# Changing a minibinder against a GLPGLI family protein

The target is a GLPGLI family protein from Parapedobacter pyrenivorans, possibly one domain of it: MENLRLKRGIYFSFREIVENNPSYTDTVSVKERTDGHIAMWGGGKYTFELADAAKHEVKPFKRALVGVSDGETFYISDRHTIGGWQGLTKCLLTGPYLVAPIRASASAYTGGGLIPAMIKVGEGFVINVNAGTSAKLTEKYLKGLMSKHPEIADRYAEAENLMDAALEIIDEINRVEQGSR

The starting binder has 71 residues: MSKVLRKELKKNAKMMKIEREFIKKTKKKLANGTKHPKFFRKMLPALQRNLENYEEQTEILEAELEDEEDD

The two are predicted to dock like this:
């Protein structure tokens, strides 16, 4: 199994992710934010709606959550990655370490003379769910994780560009730490 | 290392302040009545657990910073 599948619902704490037990399990849907909202406020591409909750009453509290699962994909809140409060970002890996890409600003996406947006395999945020911490995915960070897993580190000792394999490496680490062989 | 630890402490302090604000707002919502009590009742203990996690992380970081600065 490539990723841990989290139950559909809203997760208000990292402990709920560890336990795979969302506090609020009523119908939740995840959808893309409008291009205008992303351009104006930045942040993650996604937002969520609740079928049985009034938008105006719930909207101020959307920043209070850690993330949302639609039963297939986990979406981490901007609050726990880039520090914003506007959106959710799709996690590429789920497990003891969540990996979510760095989202470029909408201005860079629309082109022109701005610094080009770069979203690469191995770039993003890594969230250590058990510790409740997040960090940018850098080569230094990745080497730190690998140092706890010598067998994995040995397999990549000769890698020309370690960051090209970052997602594969973290996926292996997730499987080992979840008890997978 | 000291610089990294201080940055993490500032981040935690900001997150704790936000968490306390949402806890206060949630308690007020439940006390004054809401059309969605199930949502807010579930949210409150999760926010409190999250705050506890930040408090624990802050204690760890403060201890690490204190040890580093004593050397």
């Amino acid at each position: 199994m490539e990723n841990l599948r989290l139950k559909r619902g809203i997760y208000f704490s990292f402990r709920e992710i560890v336990e795979n037990n969302p506090s609020y399990t009523d119908t939740v849907s995840v959808k893309e934010r409008t291009d205008g909202h992303i351009a104006m406020w930045g942040g993650g591409k996604y937002t969520f709606e609740l079928a049985d909750a009034a938008k105006h009453e719930v909207k101020p509290f959307k920043r209070a959550l850690v993330g949302v699962s639609d039963g297939e994909t986990f979406y981490i809140s901007d609050r726990h990655t880039i520090g914003g409060w506007q959106g959710l970002t799709k996690c590429l890996l789920t497990g003891p370490y969540l990996v979510a890409p760095i989202r470029a600003s909408a201005s860079a996406y629309t082109g022109g003379g701005l610094i080009p947006a770069m979203i690469k395999v191995g770039e993003g945020f890594v969230i250590n769910v058990n510790a409740g911490t997040s960090a940018k995915l850098t080569e230094k960070y990745l080497k730190g994780l690998m140092s706890k897993h010598p067998e994995i580190a040995d397999r990549y000792a000769e890698a020309e560009n370690l960051m090209d394999a970052a997602l594969e490496i973290i996926d292996e680490i997730n499987r080992v730490e979840q008890g997978s062989r | 290392m000291s610089k990294v630890l201080r940055k993490e402490l500032k981040k935690n302090a900001k997150m704790m302040k936000i968490e306390r604000e949402f806890i206060k707002k949630t308690k007020k919502k439940l006390a004054n009545g809401t059309k969605h009590p199930k949502f807010f009742r579930k949210m409150l203990p999760a926010l409190q657990r999250n705050l506890e996690n930040y408090e624990e992380q802050t204690e760890i970081l403060e201890a690490e910073l204190e040890d580093e600065e004593d050397d």

The target surface of interest includes aromatic residues (Phe12, Phe14, Tyr24, Phe61), basic ones (Arg15, Arg63, Arg79) and acidic ones (Glu16, Asp26, Glu57). The binder has two helices joined by a loop, and begins as the current lead without a reliable placement on the target. All structures and binding outcomes here are computed, not measured.

## Design 1: Q57E and E66A

Relative to the starting binder, Q57E with E66A weakens the predicted association with the target. Both changes lie in the binder's second helix. Neither version settles into a dependable pose, so no contacts can explain the difference. The starting binder stays the current lead.

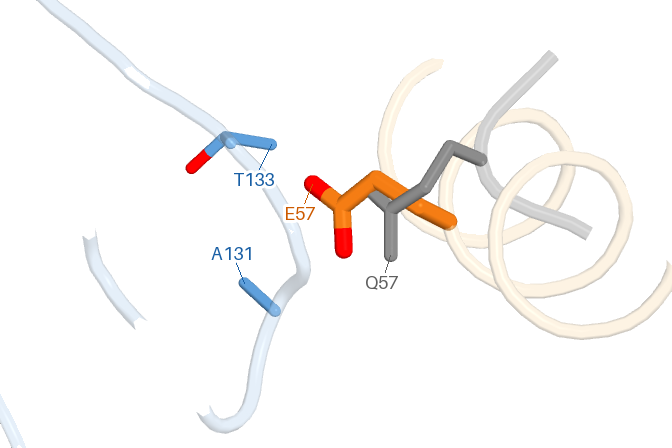
Q57E near the target's Ala131 and Thr133, with the old side chain in gray, the new one in orange and target residues in blue. Dashes in these pictures mark polar contacts in a single prediction; the text counts only contacts that most of the models share.

## Design 2: R49D

Carrying R49D, the binder is expected to attach much more firmly. A well-defined pose appears, in which Asp49, on the second helix, rests against the target's Arg15 and forms a salt bridge with it. The charge reversal probably turns repulsion between arginines into attraction. This design becomes the current lead.

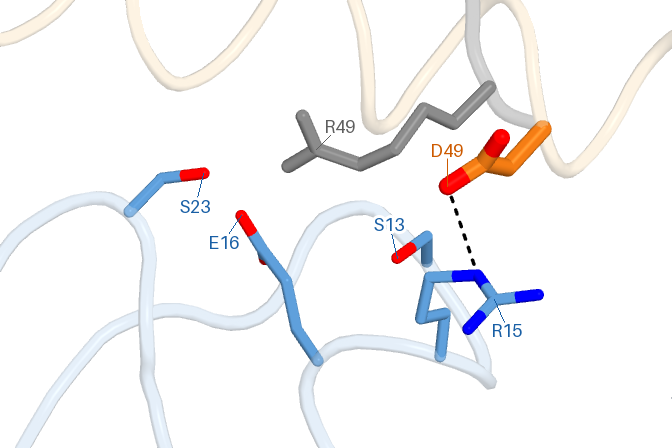
R49D with the target's Ser13, Arg15, Glu16 and Ser23.

## Design 3: F22K

The F22K variant, set against the current lead, is a far weaker binder in the prediction. Phe22, on the binder's first helix, lies against the target's Phe61, Arg63 and Ala64. With lysine there, the binder has no reliable placement. Losing the ring likely removes nonpolar packing while bringing a positive charge toward Arg63. Phe22 stays.

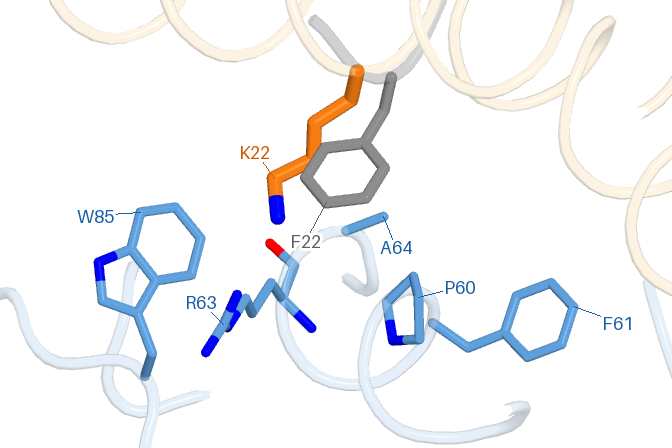
F22K with the target's Pro60, Phe61, Arg63 and Ala64.

## Design 4: I18D and N53L

Together, I18D and N53L strengthen the modelled association. On the first helix, Ile18 only grazes the target's Arg63 and Arg79, whereas Asp18 makes a salt bridge with Arg63. On the second, Leu53 gives up the asparagine's hydrogen bonding to the backbone of the target's Ala131 and Gly132, and packs against Phe14 and Ala131. The binder's Tyr54 also settles onto Phe14.

Charge pairing and nonpolar packing are both plausible contributors, but their shares cannot be separated. Both changes are carried forward.

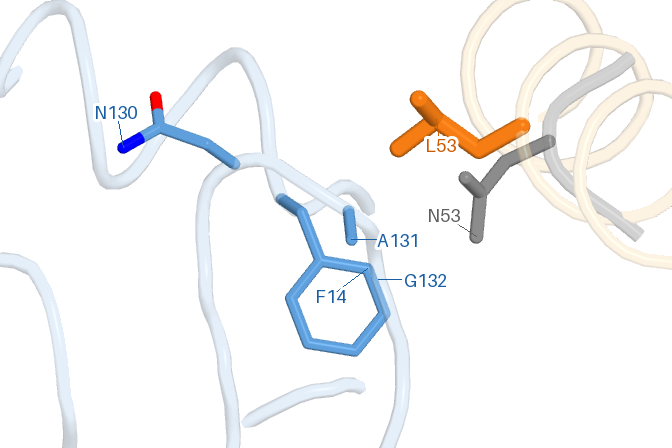
N53L with the target's Phe14, Asn130, Ala131 and Gly132.

## Design 5: L47F

With L47F, the binder is predicted to attach more firmly. Leu47, on the second helix, scarcely reaches the target's Phe12 and Ala64, while Phe47 packs against both and against Phe61. The longer reach probably fills this nonpolar patch better, although the binder's Ala46 loses contact with the target's Glu16. Phe47 joins the current lead.

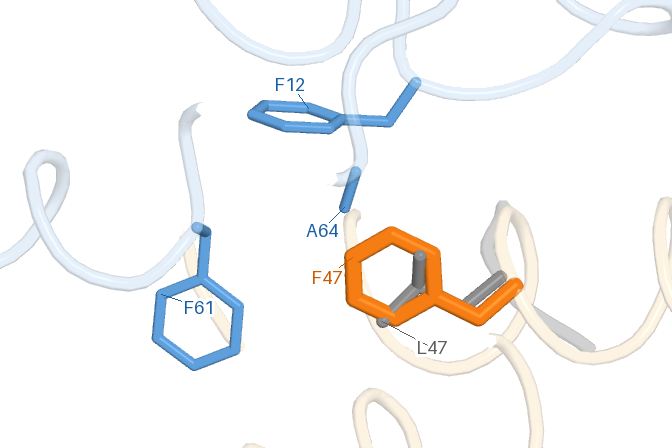
L47F with the target's Phe12, Phe61 and Ala64.

## Design 6: Y54F

The Y54F variant is computed to bind about as well as the current lead. Either ring at this second-helix position sits against the target's Phe14, suggesting that the hydroxyl adds little. Tyr54 is retained.

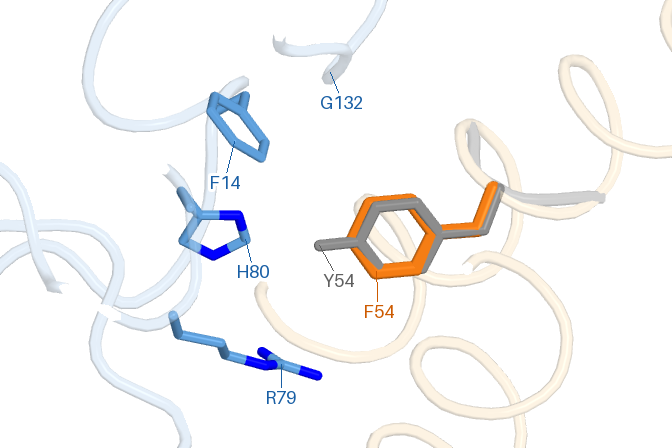
Y54F with the target's Phe14, Arg79, His80 and Gly132.

## Design 7: H36R

Relative to the current lead, H36R leaves the predicted association essentially unaltered. His36, in the binder's loop, packs against the target's Ala54 and Glu57. Arginine keeps the Ala54 contact and trades the other for a salt bridge with Asp26, while the binder's Thr34 gains a hydrogen bond to Glu57. The new polar contacts may merely offset the lost packing and the cost of shedding water. The change is not kept here.

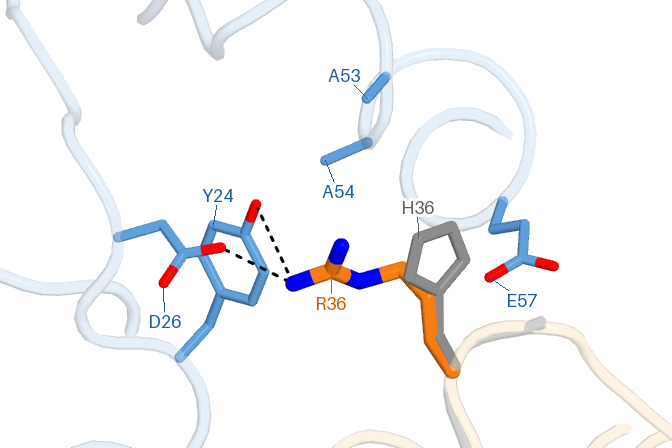
H36R with the target's Tyr24, Asp26, Ala54 and Glu57.

## Design 8: P45K and D70A

Carrying P45K and D70A, the binder should attach more firmly, according to the prediction. The contacts do not explain this. Neither old residue touches the target steadily, nor does Ala70, and Lys45 sits near the like-charged Arg15 of the target. The binder's Lys11 also loses its hydrogen bond to the target's Ser134.

Removing a proline may steady the second helix, where both changes lie, but neither is tested alone. Both enter the current lead.

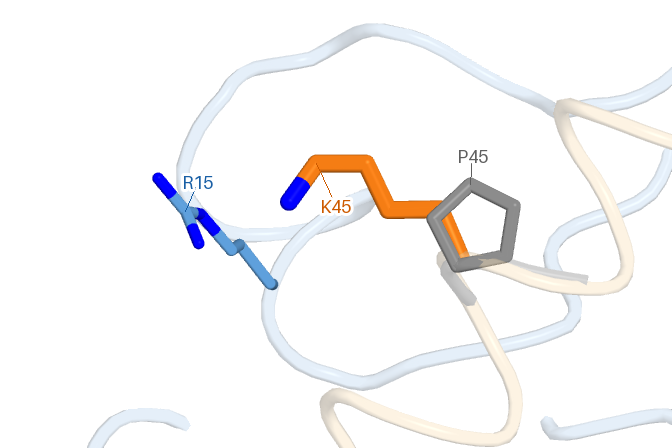
P45K beside the target's Arg15.

## Design 9: H36R and F39M

The variant with H36R and F39M is a stronger predicted binder than the current lead. In the loop, Arg36 again replaces packing on the target's Glu57 with an Asp26 salt bridge and contact with Ala54. On the second helix, Met39 keeps the phenylalanine's contacts with the target's Tyr24 and Val58 but drops Phe12 and Ser23.

Other binder residues gain: Lys29 meets the target's Phe61, Met43 makes a backbone hydrogen bond to Ser23, and Ala46 returns to Glu16. Flexible methionine may let these neighbours seat better. Since H36R alone made little difference on an earlier lead, the gain may come from F39M or from the pairing. Both are carried forward.

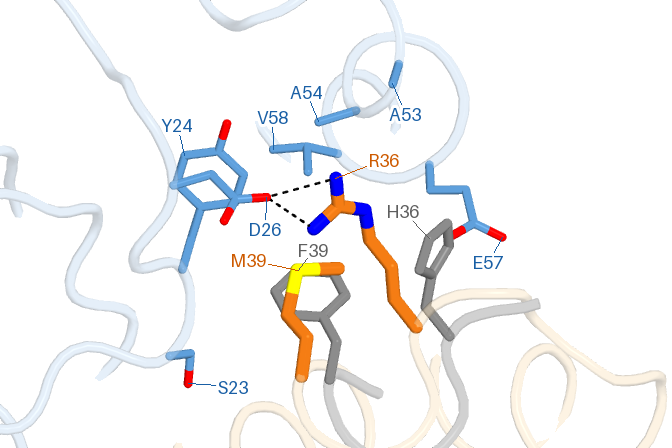
F39M and H36R with the target's Ser23, Tyr24, Asp26, Ala54, Glu57 and Val58.

## Design 10: F22W and A46G

Relative to the current lead, F22W with A46G weakens the computed association. Trp22 keeps the phenylalanine's contact with the target's Arg63 but loses Ala64. On the second helix, Ala46 fits against the target's Phe12, Ser13 and Glu16, whereas glycine only brushes the first two.

The pose shifts. The binder gains contacts with the target's Phe12, Phe61 and Ser134, but loses the Asp18 salt bridge to Arg63 and the packing of Met15 on Arg79. An oversized ring, a missing methyl group or both could be responsible. Neither change is kept.

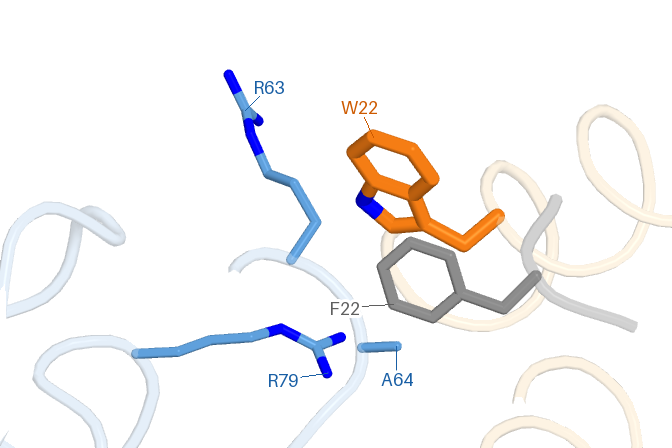
F22W with the target's Arg63, Ala64 and Arg79.

## Design 11: N50I

With N50I, the binder is expected to attach far less firmly. Asn50, on the second helix, hydrogen bonds to the backbone of the target's Phe12 and Phe14 and lies against Ser13. Isoleucine cannot make those bonds, and no dependable pose remains. The amide probably fixes the helix in position, and Asn50 stays.

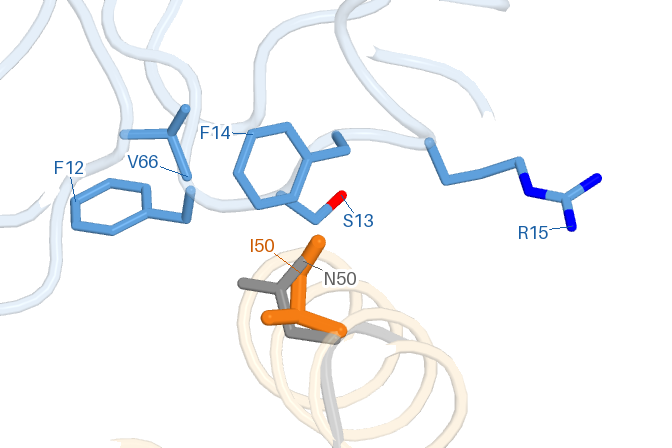
N50I laid onto the earlier design's pose, with the target's Phe12, Ser13, Phe14 and Arg15.

## Design 12: K29Y and K35H

The variant with K29Y and K35H is roughly equivalent to the current lead in predicted binding. On the first helix, Lys29 forms a salt bridge with the target's Glu57 and touches Phe61, while Tyr29 packs against both. In the loop, His35 turns the lysine's glancing contact with Glu57 into packing and a backbone hydrogen bond. These gains may balance the lost salt bridge. Both lysines remain.

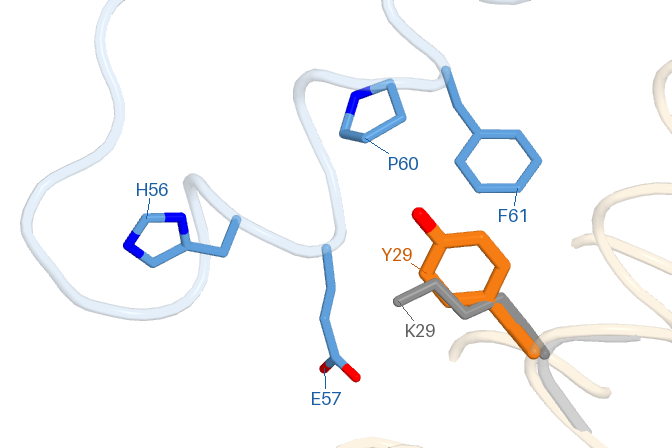
K29Y with the target's His56, Glu57, Pro60 and Phe61.

## Design 13: F22A and F47L

Together, F22A and F47L weaken the modelled association. Ala22 merely skims the target's Phe61 and Ala64, where the ring packed on Arg63 and Ala64. Leu47 holds the target's Phe12 but loses Phe61 and Ala64. The binder's Asp18, Lys25 and Lys29 also lose contacts with the target's Arg63, Pro60 and Phe61, respectively, though Asp49 regains its salt bridge to Arg15.

Design 5 suggests that the return to leucine accounts for some of the loss; the share of F22A is unknown. Both phenylalanines stay.

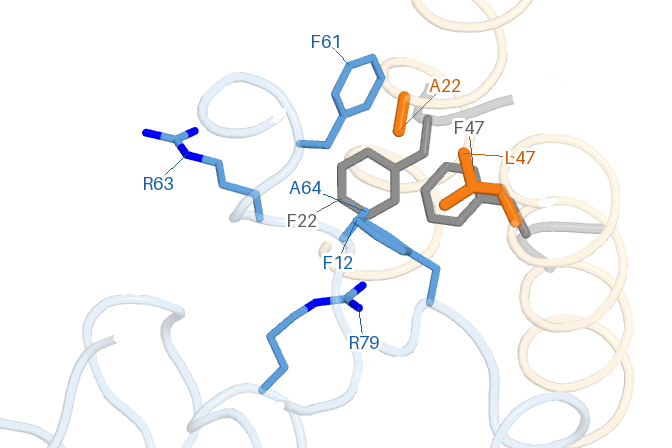
F22A and F47L with the target's Phe12, Phe61, Arg63 and Ala64.

## Design 14: A46V and N50F

Carrying A46V and N50F, the binder is predicted to attach much less firmly, and has no reliable placement. As in design 11, position 50 can no longer hydrogen bond to the backbone of the target's Phe12 and Phe14, which may be explanation enough. Valine could also crowd the target's Phe12, Ser13 and Glu16, but its effect is not isolated. The current lead stands.

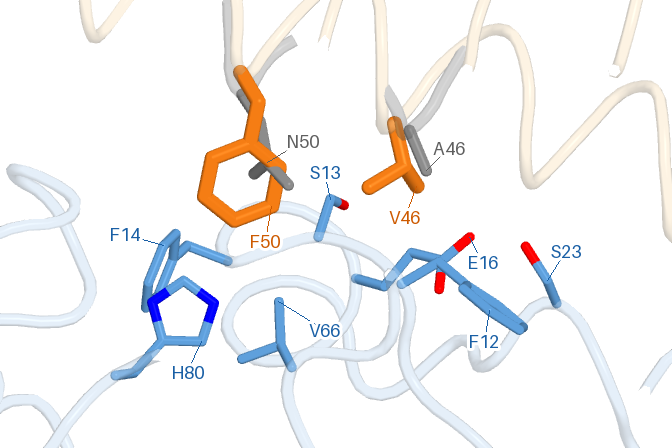
N50F and A46V laid onto the earlier design's pose, with the target's Phe12, Ser13, Phe14 and Glu16.

## Design 15: K11L and F47M

Set against the current lead, the variant with K11L and F47M has about the same computed affinity. On the first helix, Lys11 only grazes the target's Ser134, and leucine makes no lasting contact. Met47 reaches the same target residues as the ring, Phe12, Phe61 and Ala64, but lightly, while the binder's Lys29 gains packing on the target's Glu57. A long, flexible nonpolar chain may therefore suffice at position 47, though K11L could mask a cost. Neither change is kept.

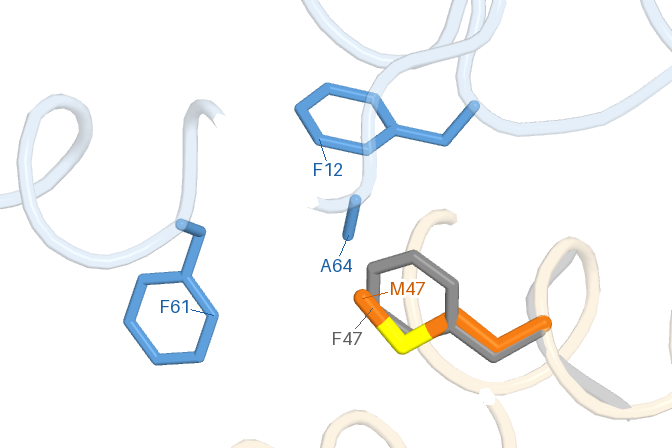
F47M with the target's Phe12, Phe61 and Ala64.

## The resulting binder

Design 9 is the best overall, with a confidently modelled interface and far stronger predicted binding than the start. It carries I18D, H36R, F39M, P45K, L47F, R49D, N53L and D70A.

Its sequence is: MSKVLRKELKKNAKMMKDEREFIKKTKKKLANGTKRPKMFRKMLKAFQDNLELYEEQTEILEAELEDEEAD

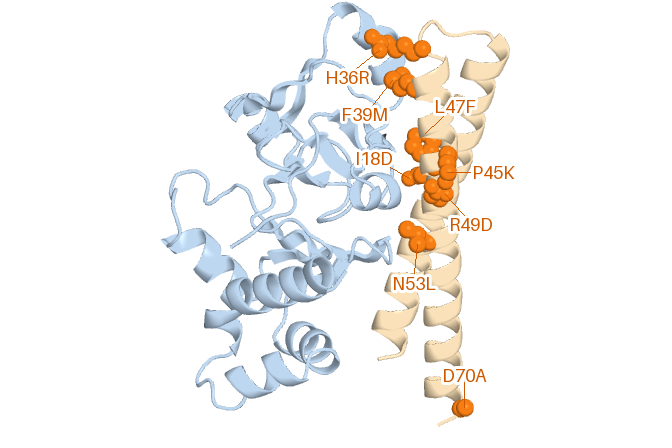
The whole final complex, with the target in pale blue, the binder in pale orange and side chains that differ from the start as orange spheres.

## What this target wants from a binder

The predictions favor a nonpolar centre, with the binder's Phe22, Met43 and Phe47 covering the target's Phe12, Phe61 and Ala64. Position 47 appears to need more reach than leucine offers. Beside this centre, they favor asparagine at binder position 50, bonded to the target's backbone, and aspartate at 49, facing the target's Arg15.

Supporting choices, favored only in paired changes, are Asp18 opposite the target's Arg63, Leu53 against its Phe14, and Arg36 with Met39 near its Asp26 and Tyr24. Either tyrosine or phenylalanine serves at binder position 54.

The predictions argue most strongly against lysine at binder position 22, arginine at 49 and nonpolar replacements for Asn50. Changing the size of Phe22 or Ala46 also fares worse, although always alongside another change.